Scientist: A phenylalanine juts from a helix of the bacterial putative sugar phosphate isomerase YwlF, with charged residues nearby. A 65-residue minibinder is modelled against that patch.

The target is MAGKVVIGSDHGGFALKEFAIKLLKDMGYDVEDAGPEAAVSCDYPVYAAKVAQLVSDEKLGILICGTGLGMSMAANKHKGIRAAMCTNEYMAKMARAHNNANILCLGERVIGPGLAEEIIRAFMTTDFEGDRHLRRINLFDQL

The starting binder is SDDDDEDLRRGERLVRYLLDNPDERVRFLRGRSESFFRIAADVARRSRDPELRRVAREIARDLAR

Modelled complex:
């Protein structure tokens, strides 16, 4: 059974999104492209909301903009979303393992496709560890 | 197959974007991604658009250095 992921961007993250979709398909994921279909100026909170609404216990999300910061801020306004902006593999591992992040945020102007591949692989293949981390997450998850 | 056609169309969108955005092209060449190389090589081989084939070949050559 293939793992599921939904991915979106604004115009500033368009190229990395297109690259990441092929990467994720090659890794065997069932990929939902939340858009946009072209690199035309658009409002990143729209795509953050689309992805946030599609994320579930069985479907992780990825959001890309110029820096990843705007996407993480916008996504984290949505209840139940734990979006993590990551610039390296270690952050992606810990976001999953300790923080049960359900959305990865990337900056196309911050990282190139080589590093993005390592970050995405770490995020998609690391399981949440649960236990004491769940209690801590529950302190903020309902805010 | 249908998946192969979608992969080509997506690769063509990426190559076209980088053609139109030289600063992004420079950033995308950094890191020398093998996955990006495979995308460029596929577009160079299969695209029906001569300009996209040419740009994709340039990208693939740059990544192979």

Colleague: Every structure and outcome here is a computed prediction, not a measurement. Each step is compared with the template, the best design so far.

Scientist: What do the binder swaps R10Q and R13Y do?

Colleague: They rank far worse. In the template's first helix, Arg10 forms salt bridges with target Glu18 and Asp33, and Arg13 also pairs with Glu18. Neutral replacements can't pair that way, and the variant has no reliable placement.

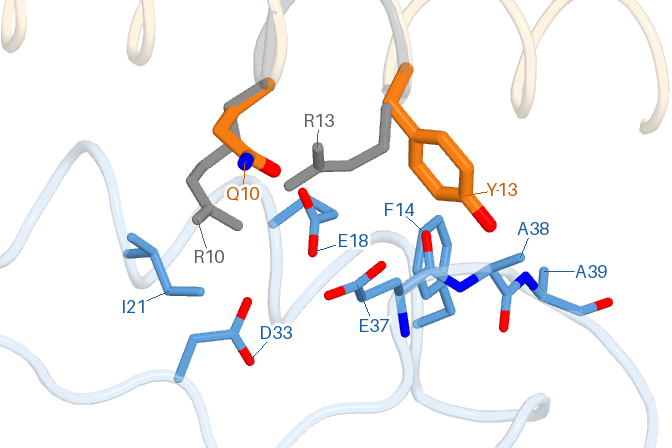
R10Q and R13Y overlaid on the earlier pose near target Glu18 and Asp33, with old side chains gray, new ones orange and target residues blue. Throughout, dashed lines are the polar contacts of just the one model drawn; the discussion ignores those that don't recur across predictions.

Scientist: And F28L, in the second helix?

Colleague: It is predicted to weaken binding sharply. Phe28 nestles against target Ala15, Leu16, Phe19 and Pro113. With leucine the docking becomes uncertain, perhaps because it covers less of that nonpolar patch.

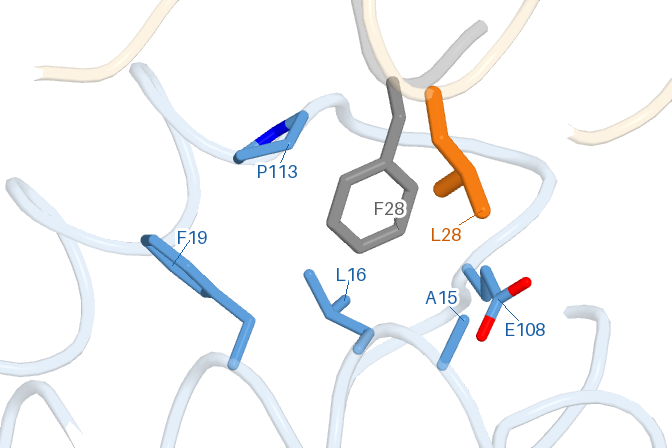
F28L beside target Ala15, Leu16, Phe19 and Pro113.

Scientist: What about reversing a charge with R13E?

Colleague: That ranks worse. Glu13 rests against target Phe14 but gives up the salt bridge to Glu18, a fellow acid. Binder Ser35 also loses its hydrogen bond to target Glu117.

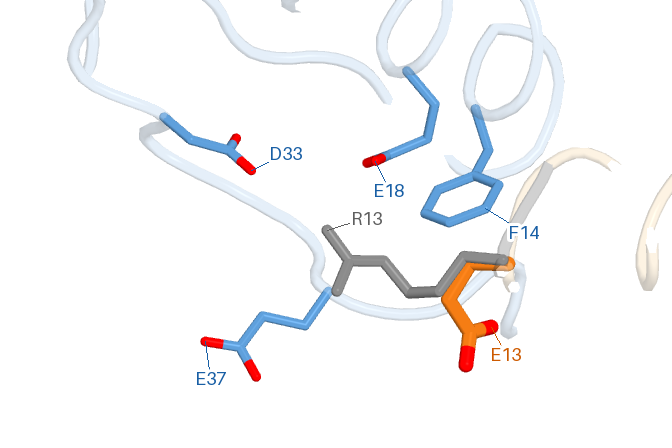
R13E near target Phe14 and Glu18.

Scientist: How do E24S and E34S fare?

Colleague: They rank better and enter the template. Binder Glu24 sits near target Glu108, whereas neutral Ser24 only grazes it, plausibly easing repulsion. Position 34 has no lasting contact either way, though its contribution can't be separated out.

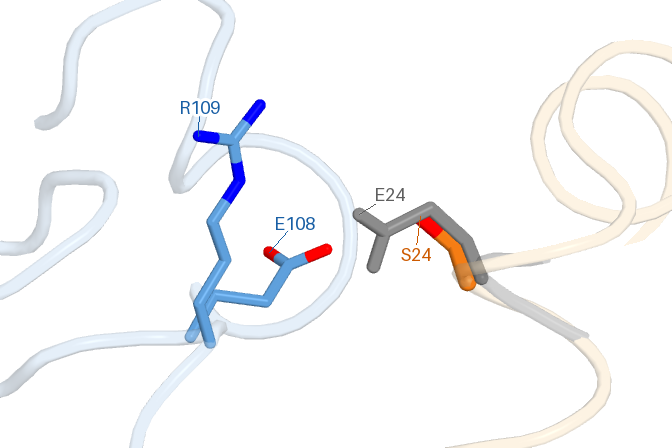
E24S near target Glu108 and Arg109.

Scientist: What happens with R27Y?

Colleague: It is computed to be strongly unfavorable. Arginine and tyrosine both lie against target Arg109, and binder Tyr17 even gains a hydrogen bond to the backbone of target His11. The contacts don't explain the drop.

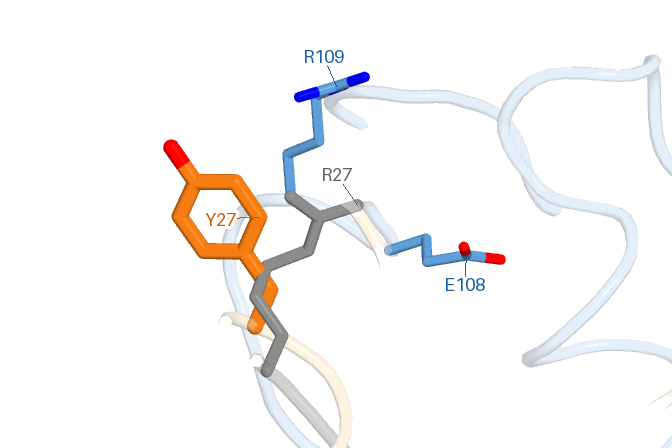
R27Y beside target Arg109.

Scientist: And D7E with S24E?

Colleague: The pair is expected to hurt considerably. Binder Asp7 pairs with target Lys22 and Lys25; the longer Glu7 loses Lys25 and approaches target Asp26. Glu24 again faces target Glu108. Either meeting of acids could contribute.

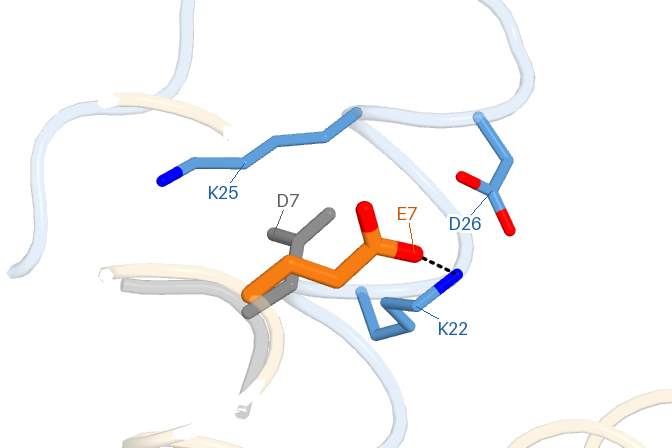
D7E among target Lys22, Lys25 and Asp26.

Scientist: What about L14H with S35A?

Colleague: The result ranks far worse, with no dependable pose. Binder Leu14 covers target Ala15 and Phe19, which may suit polar histidine poorly. Alanine, meanwhile, can't make Ser35's hydrogen bond to target Glu117.

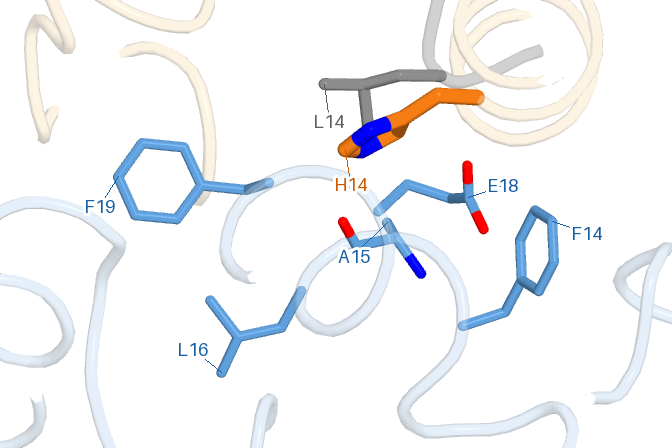
L14H near target Ala15 and Phe19.

Scientist: How does the first helix take Y17P?

Colleague: Predicted binding weakens greatly. Tyr17 lies across target Phe14, Ala15 and Ala39. Proline removes that aromatic surface and tends to break helices, either of which might explain why the placement becomes uncertain.

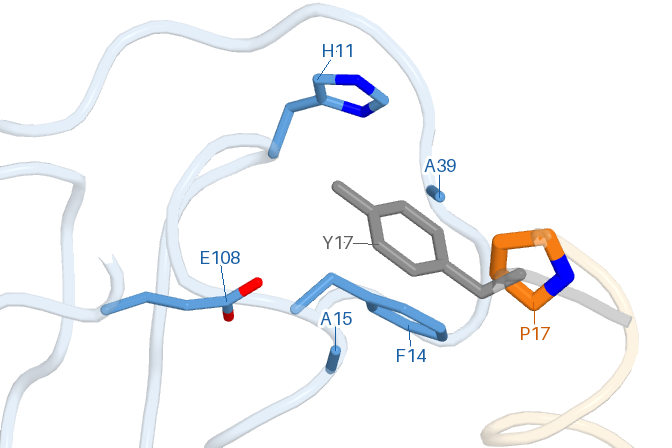
Y17P overlaid on the earlier pose near target Phe14, Ala15 and Ala39.

Scientist: What does R13Y do alone?

Colleague: It ranks far worse. Arg13's salt bridge to target Glu18 goes, and no clear pose emerges. Glutamate forfeits that bridge yet still docks, so the bulky ring may add trouble. This swap could account for the first step, leaving R10Q's effect unknown.

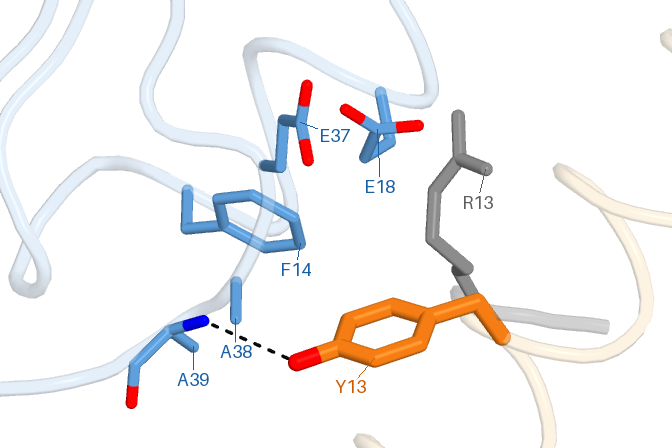
R13Y near target Phe14, Glu18 and Glu37.

Scientist: And G31I, in a loop?

Colleague: That is expected to hurt badly. Binder Gly31 makes a backbone-to-backbone hydrogen bond with target Gly114. Branched isoleucine probably obstructs so close an approach or strains the turn, and the docking is left unresolved.

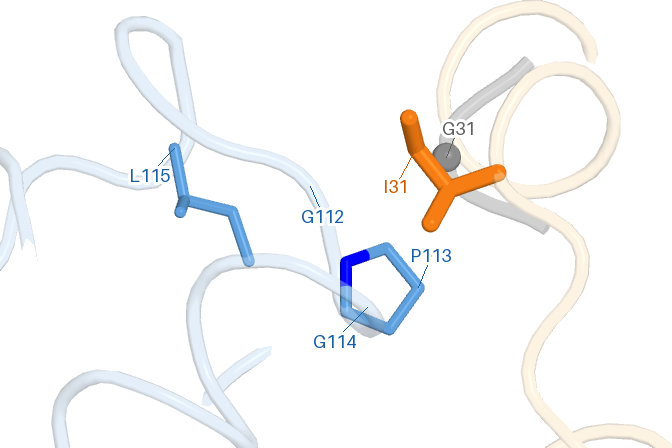
G31I beside target Pro113 and Gly114.

Scientist: What about S35R, in the third helix?

Colleague: It is predicted to strengthen binding and joins the template. Ser35 touches target Phe19 and hydrogen-bonds to Glu117. Arginine stretches along target Phe19 and Leu23 and forms salt bridges with Asp26 and Glu117. That seems to outweigh nearby target Arg121 and the loss of binder Asp7's bridge to target Lys25.

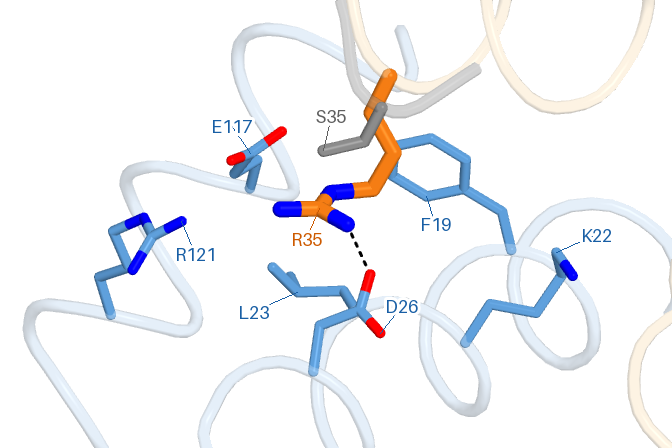
R35 replacing serine in S35R, among target Phe19, Leu23, Asp26, Glu117 and Arg121.

Scientist: How does R27Y do on this template?

Colleague: Again it ranks far worse. Tyrosine keeps arginine's contact with target Arg109, while binder Arg13 slips off target Phe14. That hardly explains so large a fall.

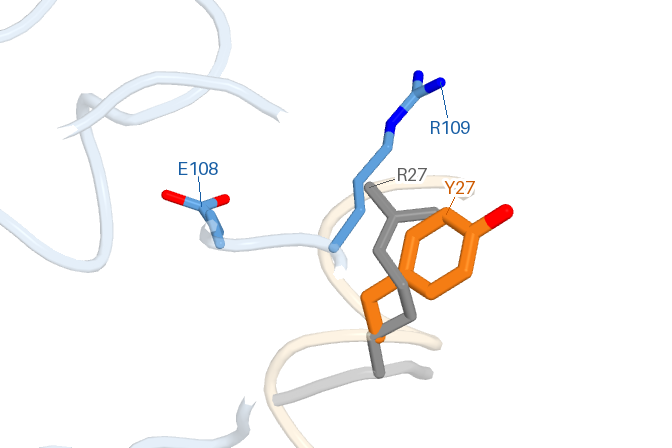
R27Y near target Glu108 and Arg109.

Scientist: What about Y17H, F28L and A40L together?

Colleague: They are computed to be highly unfavorable, and no trustworthy pose remains. In the template, Tyr17 hydrogen-bonds to the backbone of target His11, Phe28 covers the nonpolar patch, and Ala40 makes no persistent contact. F28L is damaging alone, so the other swaps can't be judged here.

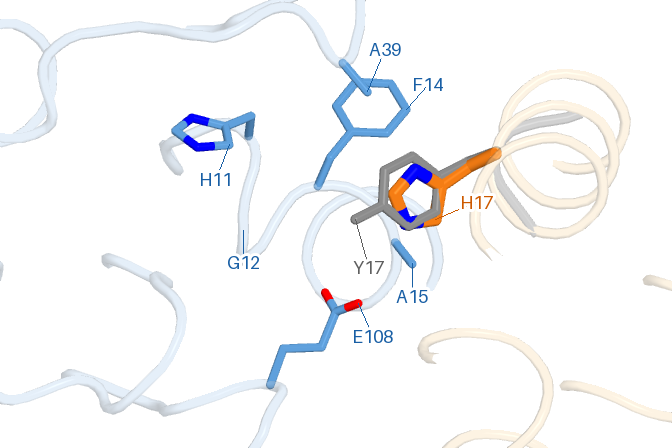
Y17H overlaid on the earlier pose near target His11, Phe14 and Ala15.

Scientist: And G11K, R13K and Y17L?

Colleague: That combination ranks far worse and has no settled placement. Binder Gly11 skims target Lys22, so lysine there might crowd and repel it. Lys13 keeps the charge but may not reach target Glu18, and Leu17 lacks the ring lying against target Phe14. None is singled out.

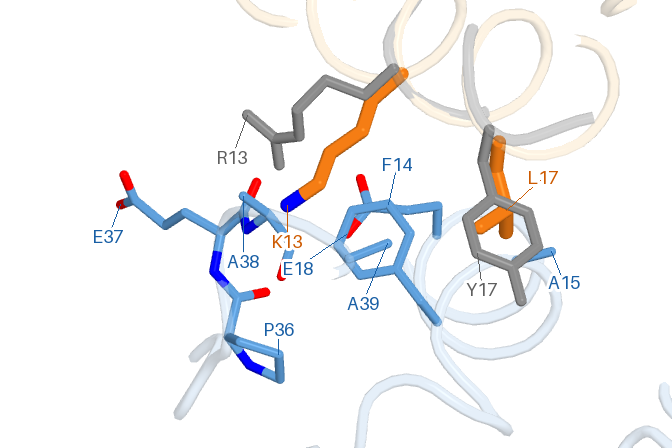
Y17L and R13K overlaid on the earlier pose near target Phe14, Ala15 and Glu18.

Scientist: How about Y17H, R27Y and F36A?

Colleague: Together they are expected to help, and all enter the template. His17 keeps tyrosine's contacts with target Phe14, Ala15 and Ala39 but loses the bond to His11. Tyr27 stays against target Arg109, and Ala36 touches target Pro113 where Phe36 touched Phe19.

Elsewhere, binder Asn21 gains a hydrogen bond to target His11, and binder Arg30 to the backbone of target Arg109, while binder Phe28 leaves target Ala15 and Leu16. Smaller side chains may let the binder settle differently. No single swap earns the credit, and R27Y's showing alone suggests that context matters.

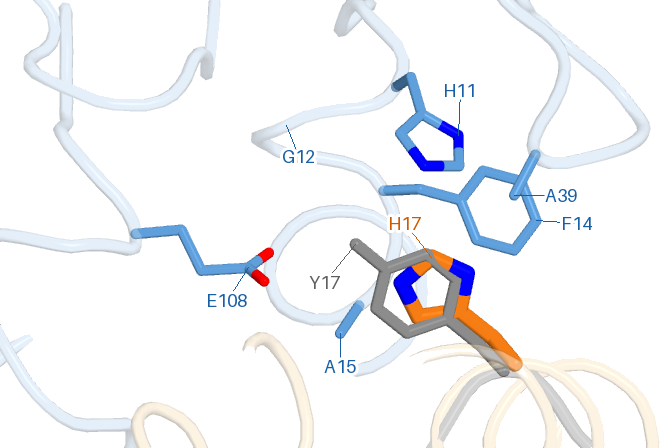
Y17H among target His11, Phe14, Ala15 and Ala39.

Scientist: What do R10K and R30W do?

Colleague: Binding is predicted to weaken markedly, with the pose in doubt. Arg10's broad charged tip spans target Glu18 and Asp33, which lysine may struggle to copy. Tryptophan might also disrupt Arg30's bond to the backbone of target Arg109.

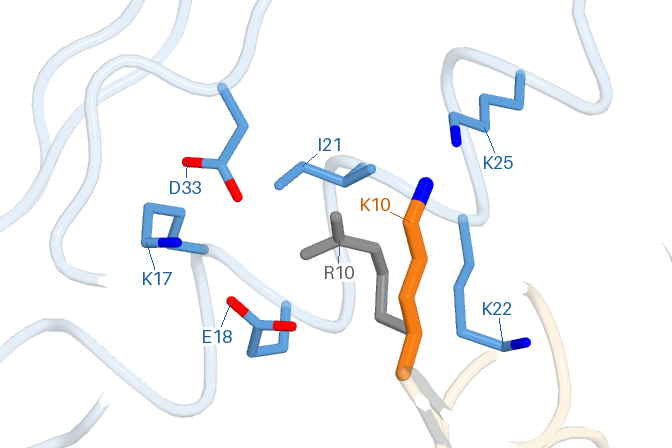
R10K overlaid on the earlier pose near target Glu18, Ile21 and Asp33.

Scientist: And L14K with F28Y?

Colleague: They rank far worse, without a credible docking. Leu14 now rests against target Ala15 and Glu18, and Phe28 against target Phe19 and Pro113. Lysine could pair with Glu18, but burying its charge or tyrosine's hydroxyl may be costly.

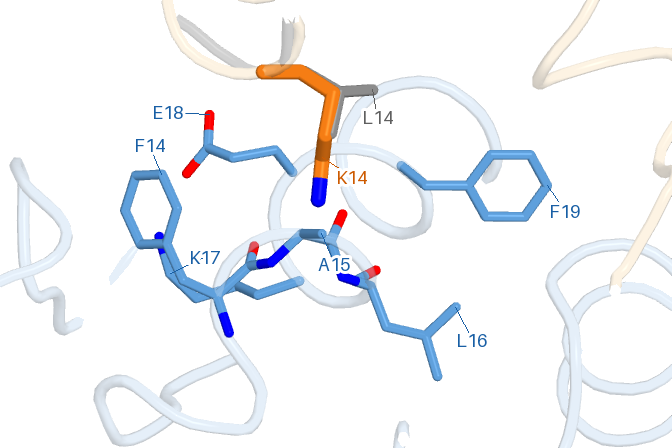
L14K overlaid on the earlier pose near target Ala15, Glu18 and Phe19.

Scientist: What about L18Y?

Colleague: It is computed to be very unfavorable. Leu18 only brushes target Ala15, and tyrosine makes fuller contact. However, binder Asn21 and Ser24 lose their hydrogen bonds to target His11 and Glu108, respectively, suggesting that the ring displaces its neighbors.

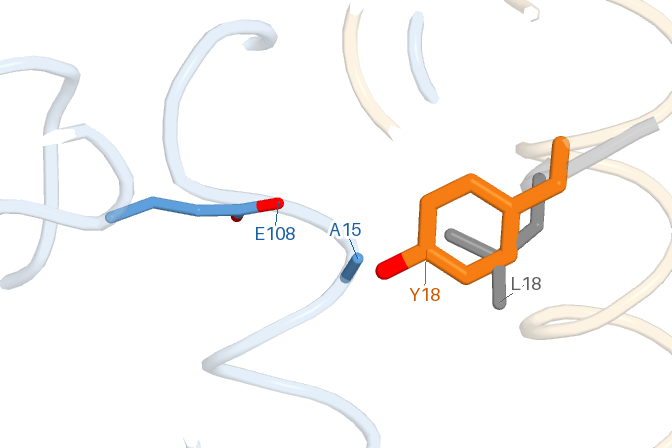
L18Y near target Ala15 and Glu108.

Scientist: Which design comes out best overall?

Colleague: The one carrying Y17H, E24S, R27Y, E34S, S35R and F36A. It ranks far better than the start, and its interface is predicted with confidence.

Its sequence is SDDDDEDLRRGERLVRHLLDNPDSRVYFLRGRSSRAFRIAADVARRSRDPELRRVAREIARDLAR

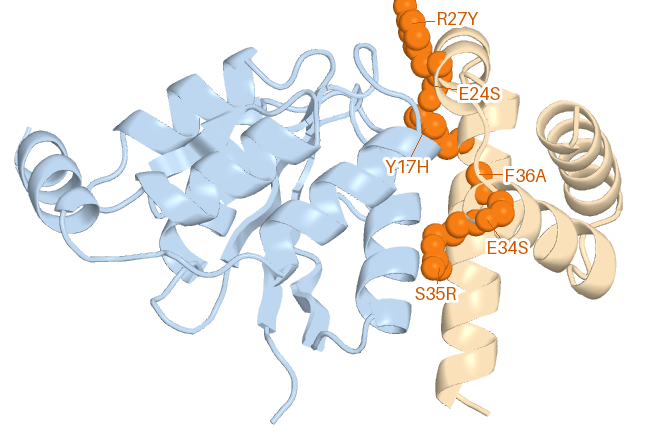
The final complex, with the target pale blue, the binder pale orange and side chains that differ from the start as orange spheres.

Scientist: So what does this target want from a binder?

Colleague: The predictions favor nonpolar cover for target Ala15, Phe19 and Pro113, supplied by binder Leu14, Phe28 and Ile39, with a ring at binder position 17 against target Phe14. Around that, they favor matched charges: binder Arg10 and Arg13 facing target Glu18, and binder Arg35 reaching target Asp26 and Glu117. They also favor keeping binder Gly31, a small neutral residue at position 24, and the loop hydrogen bonds from Asn21 and Arg30.

They disfavor acids facing the target's acids, tyrosine at binder positions 13 or 18, leucine at 28 and proline at 17. Tyrosine at 27 is favored only in company with His17 and Ala36.